# Nanobody edits against a Dysgonomonas PepSY domain-containing protein

Target, a PepSY domain-containing protein from Dysgonomonas: MNKLHISFISMLMTLLLFSCKELTTEGLRQHIKEEITTEVAQINGVKVIDFQMVHEQGNYYNGTLTTKENGEVFVYDVIVTYDGSNYKWEIITE

Starting nanobody, numbered sequentially along its chain: QVQLQESGGGLVQAGGSLRLSCAASGIAGLEVVMAWYRQTPGKQRERIAIIISPDRIKYVDSVKGRFTISRDDAKNTMYLQMNSLIPEDTAVYYCNLIIVADDYDGTFWGRGTQVTVSS

Here is the predicted structure of the unmutated complex.
Amino acid sequence: MNKLHISFISMLMTLLLFSCKELTTEGLRQHIKEEITTEVAQINGVKVIDFQMVHEQGNYYNGTLTTKENGEVFVYDVIVTYDGSNYKWEIITE
Amino acid sequence: QVQLQESGGGLVQAGGSLRLSCAASGIAGLEVVMAWYRQTPGKQRERIAIIISPDRIKYVDSVKGRFTISRDDAKNTMYLQMNSLIPEDTAVYYCNLIIVADDYDGTFWGRGTQVTVSS
């Protein structure tokens, strides 16, 4: 089990300081999927398979990240916040 | 061509039980992850249960202890046993399948099956 590789990326935070328009839920999902994919591409043997996201309430969204890590499949919860201007995400490892 | 067919939905009294099935075709020999989502009117789909392997299953808190996901790989069929149903469980339930093979990826959805829990 390579849970240790994913645990350190759960601390990553990305700010979009300049957004000329509010992102839809789908637009936000695509941005976050691209960012997570870019971050995990630096980890040998880790690949993003799927990322789904739903609006929970207010500024909070819940994500589901599916990865393949050295041949084994993992699924993580992802906590996302978005206030219309800035977003951040955190992969929840256990 | 991957296709997903849900069945087993319907109207049930609160406290009752239903068993949903999702039959998958076009996936012979492929490694897959399967999940159940549900959607209430005016909301986006939410994942309620996911089965990665027989011993790696996750549920959201609102269904833990009441719902059980399982999979029969010989039949390419996933199940959701829903017990102690409450009116808040009323939703369209969707089968989700993710292909995780090395040279092939894809995410597929069924058409959904309605579950209605009356008080």

All structures here are models, and every reported effect on binding comes from a calculation rather than an experiment.

## Trial 1: K58→D

The binder's K58, in CDR2, hydrogen-bonds to the backbone of target V75. On this prediction, K58→D would make binding weaker than in the starting design, which remains the running best. D58 makes no lasting contact, probably because aspartate is shorter and cannot donate a hydrogen bond to a backbone carbonyl.

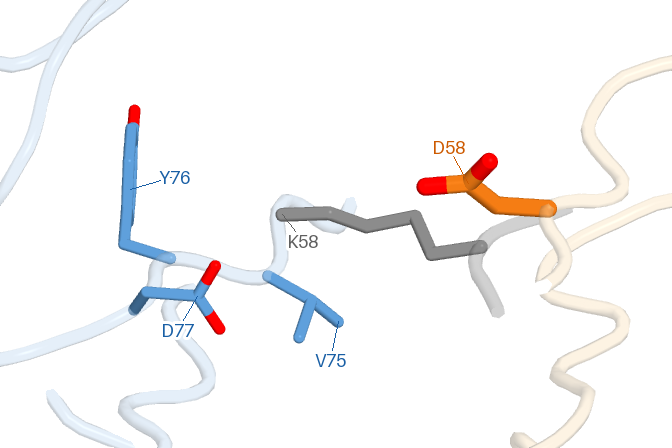
K58→D near target V75, Y76 and D77, with the old side chain in gray, the new one in orange and target residues in blue. Each close-up shows one of several predicted models, with close polar atoms joined by dashes; the text counts only contacts that most of the models share.

## Trial 2: V100→E

In CDR3, the binder's V100 rests against target V73 and hydrogen-bonds through its backbone to target K68. For V100→E, the computed result is a loss relative to the running best. The variant cannot be placed reliably on the target, so its contacts are unknown. A longer, charged side chain may fit poorly beside V73.

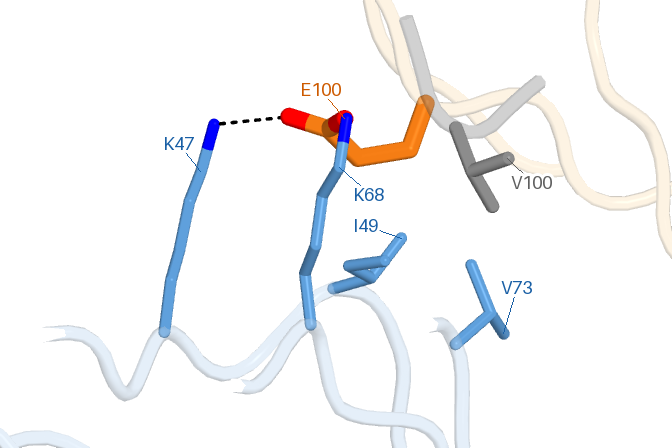
V100→E with target K47, I49, K68 and V73.

## Trial 3: V33→W

The binder's V33, in CDR1, only grazes target V73. V33→W is expected to weaken binding greatly. No dependable binding arrangement emerges, and one plausible reading is that this spot has no room for an indole ring.

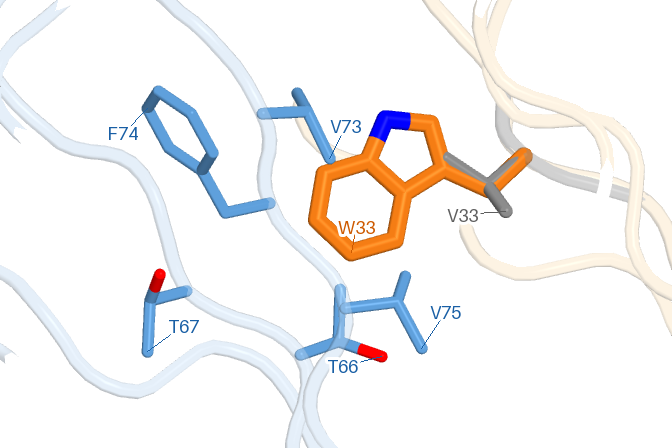
V33→W laid onto the earlier design's pose, with target T66, T67, V73, F74 and V75.

## Trial 4: V100→A

This edit shortens the binder's V100, which touches target V73 and has a backbone hydrogen bond to target K68. Next to the running best, the V100→A variant is predicted to bind better, and it is carried forward. A100 keeps the backbone bond but gives up the V73 contact, while binder framework residue Q44 gains a hydrogen bond to the backbone of target H55. The smaller side chain may let the nanobody settle more comfortably.

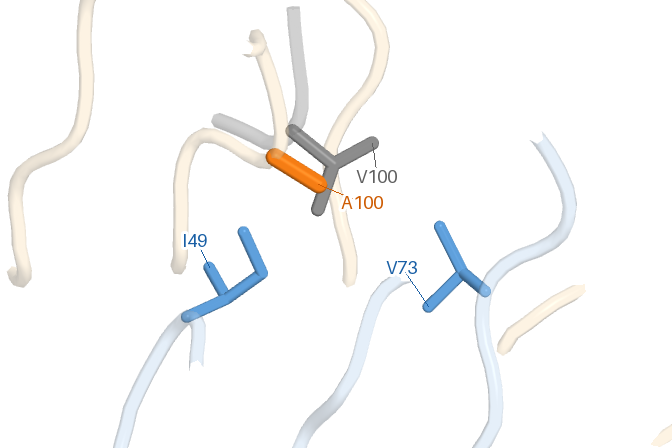
V100→A with target I49 and V73.

## Trial 5: D102→Q

In the running best, binder D102 in CDR3 forms a salt bridge with target K68 and a backbone hydrogen bond to target K47. If D102→Q is made, the binder is predicted to bind worse. Q102 merely brushes K47. A neutral amide cannot form a salt bridge, which likely matters beside these lysines.

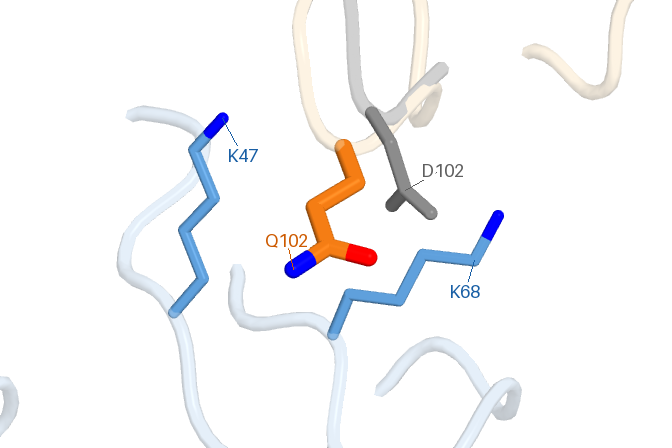
D102→Q with target K47 and K68.

## Trial 6: I52→K

The binder's I52, in CDR2, lies against target V73 and V75. Under I52→K, the modelled affinity moves downward.

K52 still touches V73, hydrogen-bonds to its backbone and forms a salt bridge with target E72, but it leaves V75. In CDR3, binder I98 gains contact with target T66, and binder D105 with target K47 and I49. However, binder R56, K58 and D102 lose their hydrogen bonds to target V73, V75 and K47, respectively. The new contacts apparently do not repay the lost bonds and nonpolar cover.

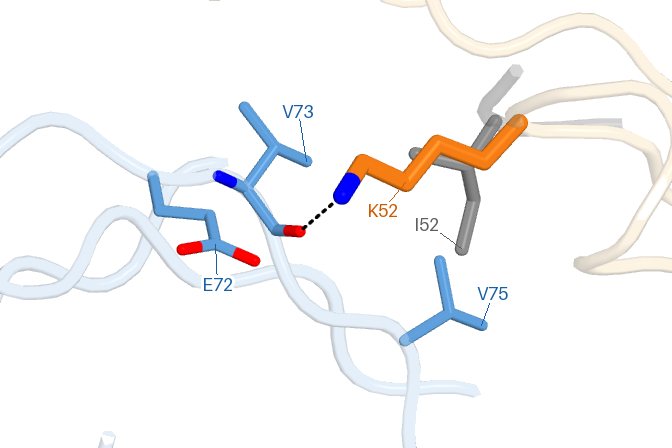
I52→K with target E72, V73 and V75.

## Trial 7: D102→S

Serine replaces the binder aspartate that pairs with target K68 and hydrogen-bonds through its backbone to target K47. On this prediction, D102→S would make binding weaker. S102 only skims both lysines, suggesting that a small hydroxyl is no substitute for a negative charge.

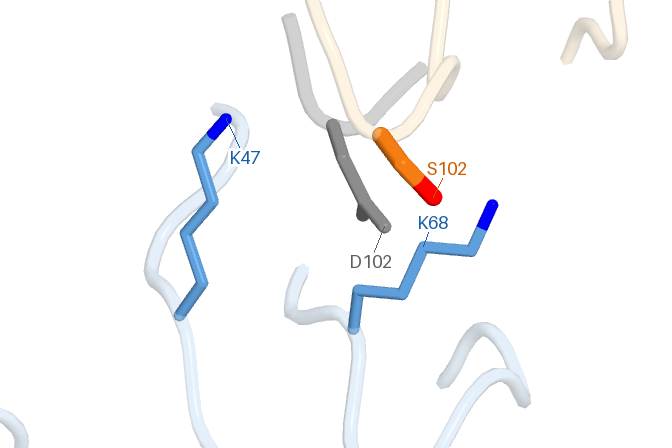
D102→S with target K47 and K68.

## Trial 8: K58→Y

Tyrosine takes the place of the binder lysine that hydrogen-bonds to the backbone of target V75. The K58→Y variant shows a predicted loss relative to the running best. Y58 finds no stable partner, although binder V33 and I98 gain contact with target V73 and I49, respectively. As with aspartate, the missing backbone bond is the likely cost.

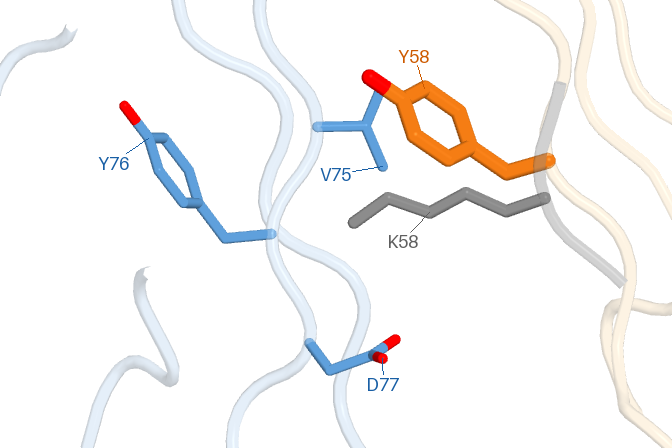
K58→Y with target V75, Y76 and D77.

## Trial 9: A100→N

The binder's A100 engages target K68 through a backbone hydrogen bond. A100→N is expected to weaken binding.

N100 bonds to the backbone of target V73 instead, and the nanobody shifts. Binder V33 gains contact with V73, and binder Q44 moves from target H55 to E26. The salt bridge from binder E31 to target K68 is lost, as is the hydrogen bond from binder R47 to target T64. Together with the valine and glutamate results, this suggests that position 100 suits a very small side chain.

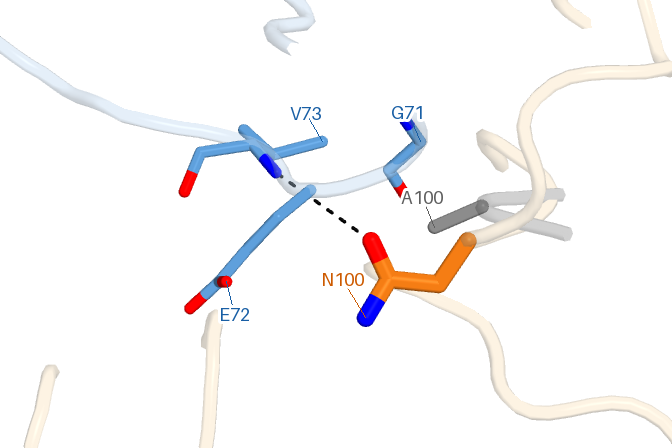
A100→N with the old binder laid onto the new pose, beside target G71, E72 and V73.

## Trial 10: R56→I

The binder's R56, in CDR2, makes a salt bridge with target E72 and a hydrogen bond to the backbone of target V73. Next to the running best, the R56→I variant is predicted to bind worse. I56 has no persistent contact, presumably because it lacks arginine's reach, charge and hydrogen-bond donors.

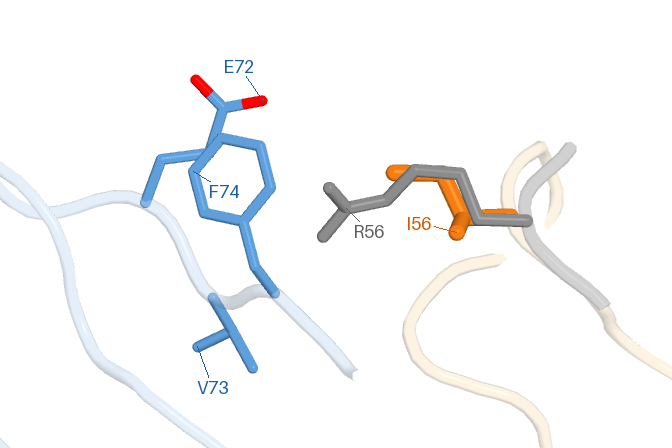
R56→I with target E72, V73 and F74.

## Trial 11: D102→G

This edit removes the side chain of binder D102, the residue linked to target K68 by charge and to target K47 through its backbone. With D102→G, the binder is expected to bind worse. G102 hardly reaches K68. Binder A100 gains contact with target I49 and binder D105 pairs with K47, but these seem insufficient. All the neutral replacements point to the value of an acid here.

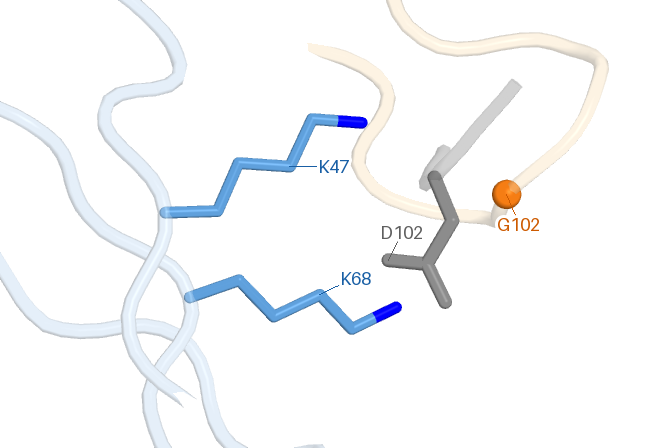
D102→G with target K47 and K68.

## Trial 12: R56→D

Here the charge is reversed at binder R56, the partner of target E72 and the V73 backbone. Under R56→D, the predicted affinity falls. D56 holds no contact, and binder K58 also loses its bond to the backbone of target V75. The lost arginine contacts probably account for this, perhaps along with repulsion from E72.

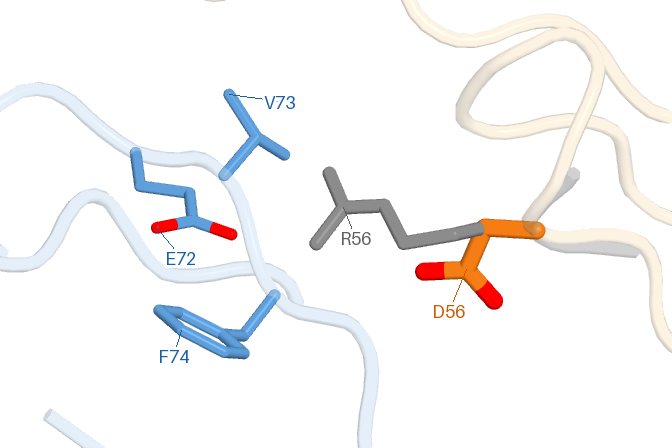
R56→D with target E72, V73 and F74.

## Trial 13: I52→W

Tryptophan replaces the binder isoleucine that covers target V73 and V75. On this prediction, I52→W would make binding stronger, and it joins V100→A in the running best.

W52 stays against both valines and adds a hydrogen bond to the V73 backbone, though binder Q44 loses its bond to target H55. The indole probably suits this exposed strand by combining a broad nonpolar face with an NH donor. Lysine also bonded to that backbone, but without covering V75.

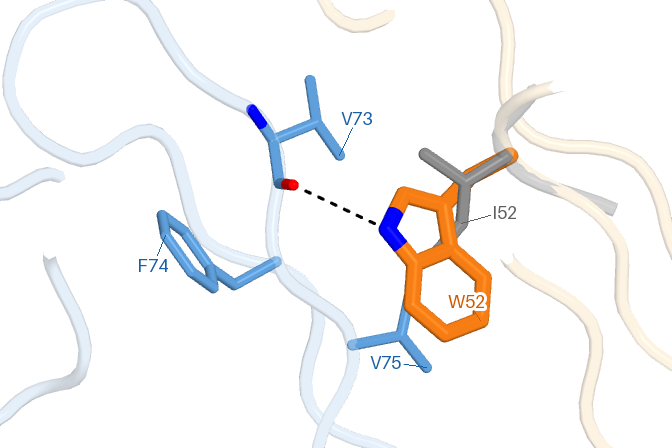
I52→W with target V73, F74 and V75.

## Trial 14: T107→P

The binder's T107, in CDR3, touches and hydrogen-bonds to target D50. For T107→P, the computed result is a gain over the running best, and the edit is kept.

P107 sits against target Q52 instead. Binder N96 gains a hydrogen bond to Q52, while binder I98 and A100 gain contact with target T66 and V73, respectively. Binder R47 loses its packing against target T64, and binder D102 its salt bridge with target K68. Proline restricts the backbone, so it may hold CDR3 in a shape that fits better overall.

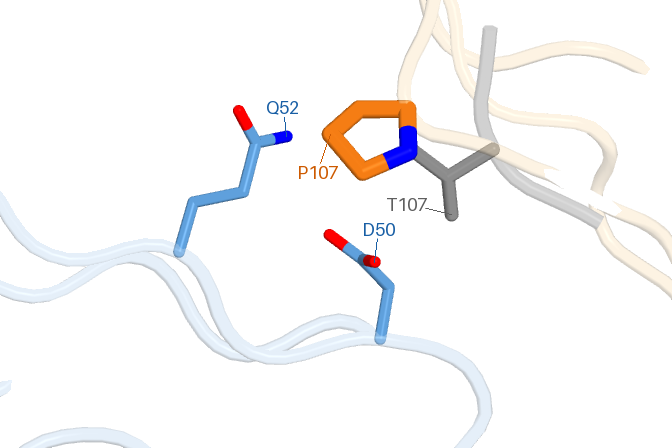
T107→P with target D50 and Q52.

## Trial 15: R56→F

In the running best, binder R56 retains its salt bridge with target E72. R56→F is expected to weaken binding greatly, and the modelled placement of the nanobody becomes unreliable. Like isoleucine and aspartate, phenylalanine cannot pair with E72, though that alone does not explain the size of the drop.

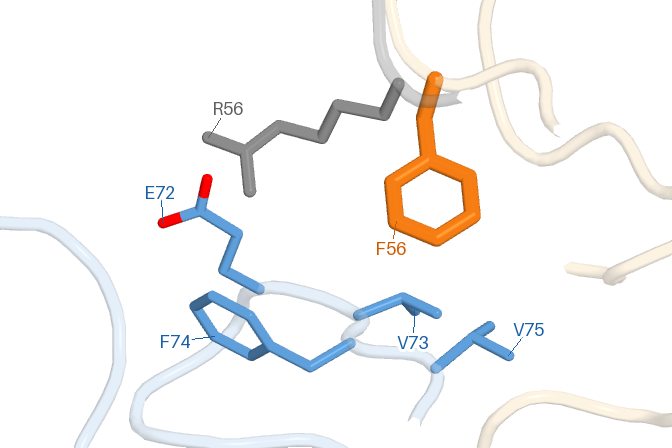
R56→F with target E72, V73, F74 and V75.

## Trial 16: I99→V

The binder's I99, in CDR3, has only glancing contact with target I49. Next to the running best, the I99→V variant is predicted to bind about equally well, and it is not adopted. V99 grazes I49 in the same way, while binder A100 loses contact with target V73. This side chain seems peripheral enough to tolerate a small trim.

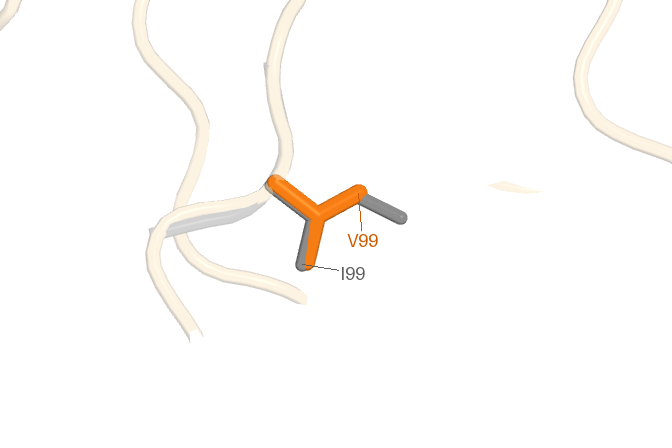
I99→V, with no target residue close enough to be drawn.

## The resulting design

The best design overall carries I52→W + V100→A + T107→P. It is predicted to bind far better than the starting nanobody, and its interface is modelled with confidence.

Final sequence: QVQLQESGGGLVQAGGSLRLSCAASGIAGLEVVMAWYRQTPGKQRERIAIIWSPDRIKYVDSVKGRFTISRDDAKNTMYLQMNSLIPEDTAVYYCNLIIAADDYDGPFWGRGTQVTVSS

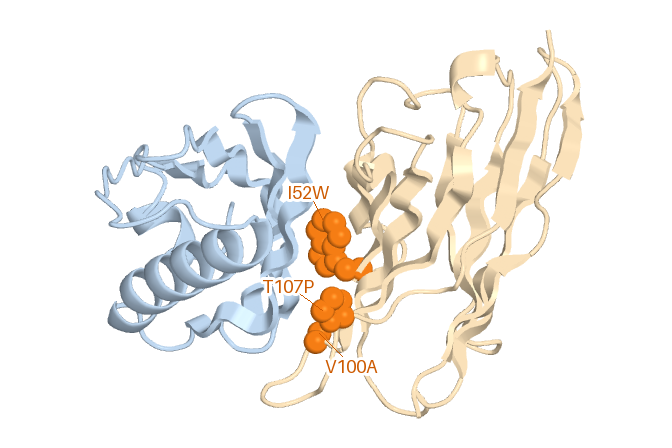
The final complex, with the target in pale blue, the binder in pale orange and the side chains that differ from the start as orange spheres.

## What this target wants from a binder

The predictions favor nonpolar cover of target V73 and V75, combined with hydrogen bonds to the backbone of their strand. Tryptophan at binder position 52 supplies both, with binder V33 and A100 adding nonpolar contact. In CDR3, they favor alanine at 100, whose backbone bonds to target K68, and proline at 107, against target Q52.

Around this patch, the models favor complementary charges: arginine at binder 56 for target E72, and aspartate at binder 102, which pairs with target K47 in the final design. Lysine at binder 58 outperforms both replacements, although its backbone bond is not evident in the final model.

Other final contacts were never edited directly. These link binder E31 to target K68 and V73, Q44 to target H55, R47 to target T64 and D77, N96 to target Q52, and I98 to target D50 and T66.

The predictions argue against tryptophan at binder 33, lysine at 52, larger or polar side chains at 100, and removing the positive charge at 56 or 58 or the negative charge at 102.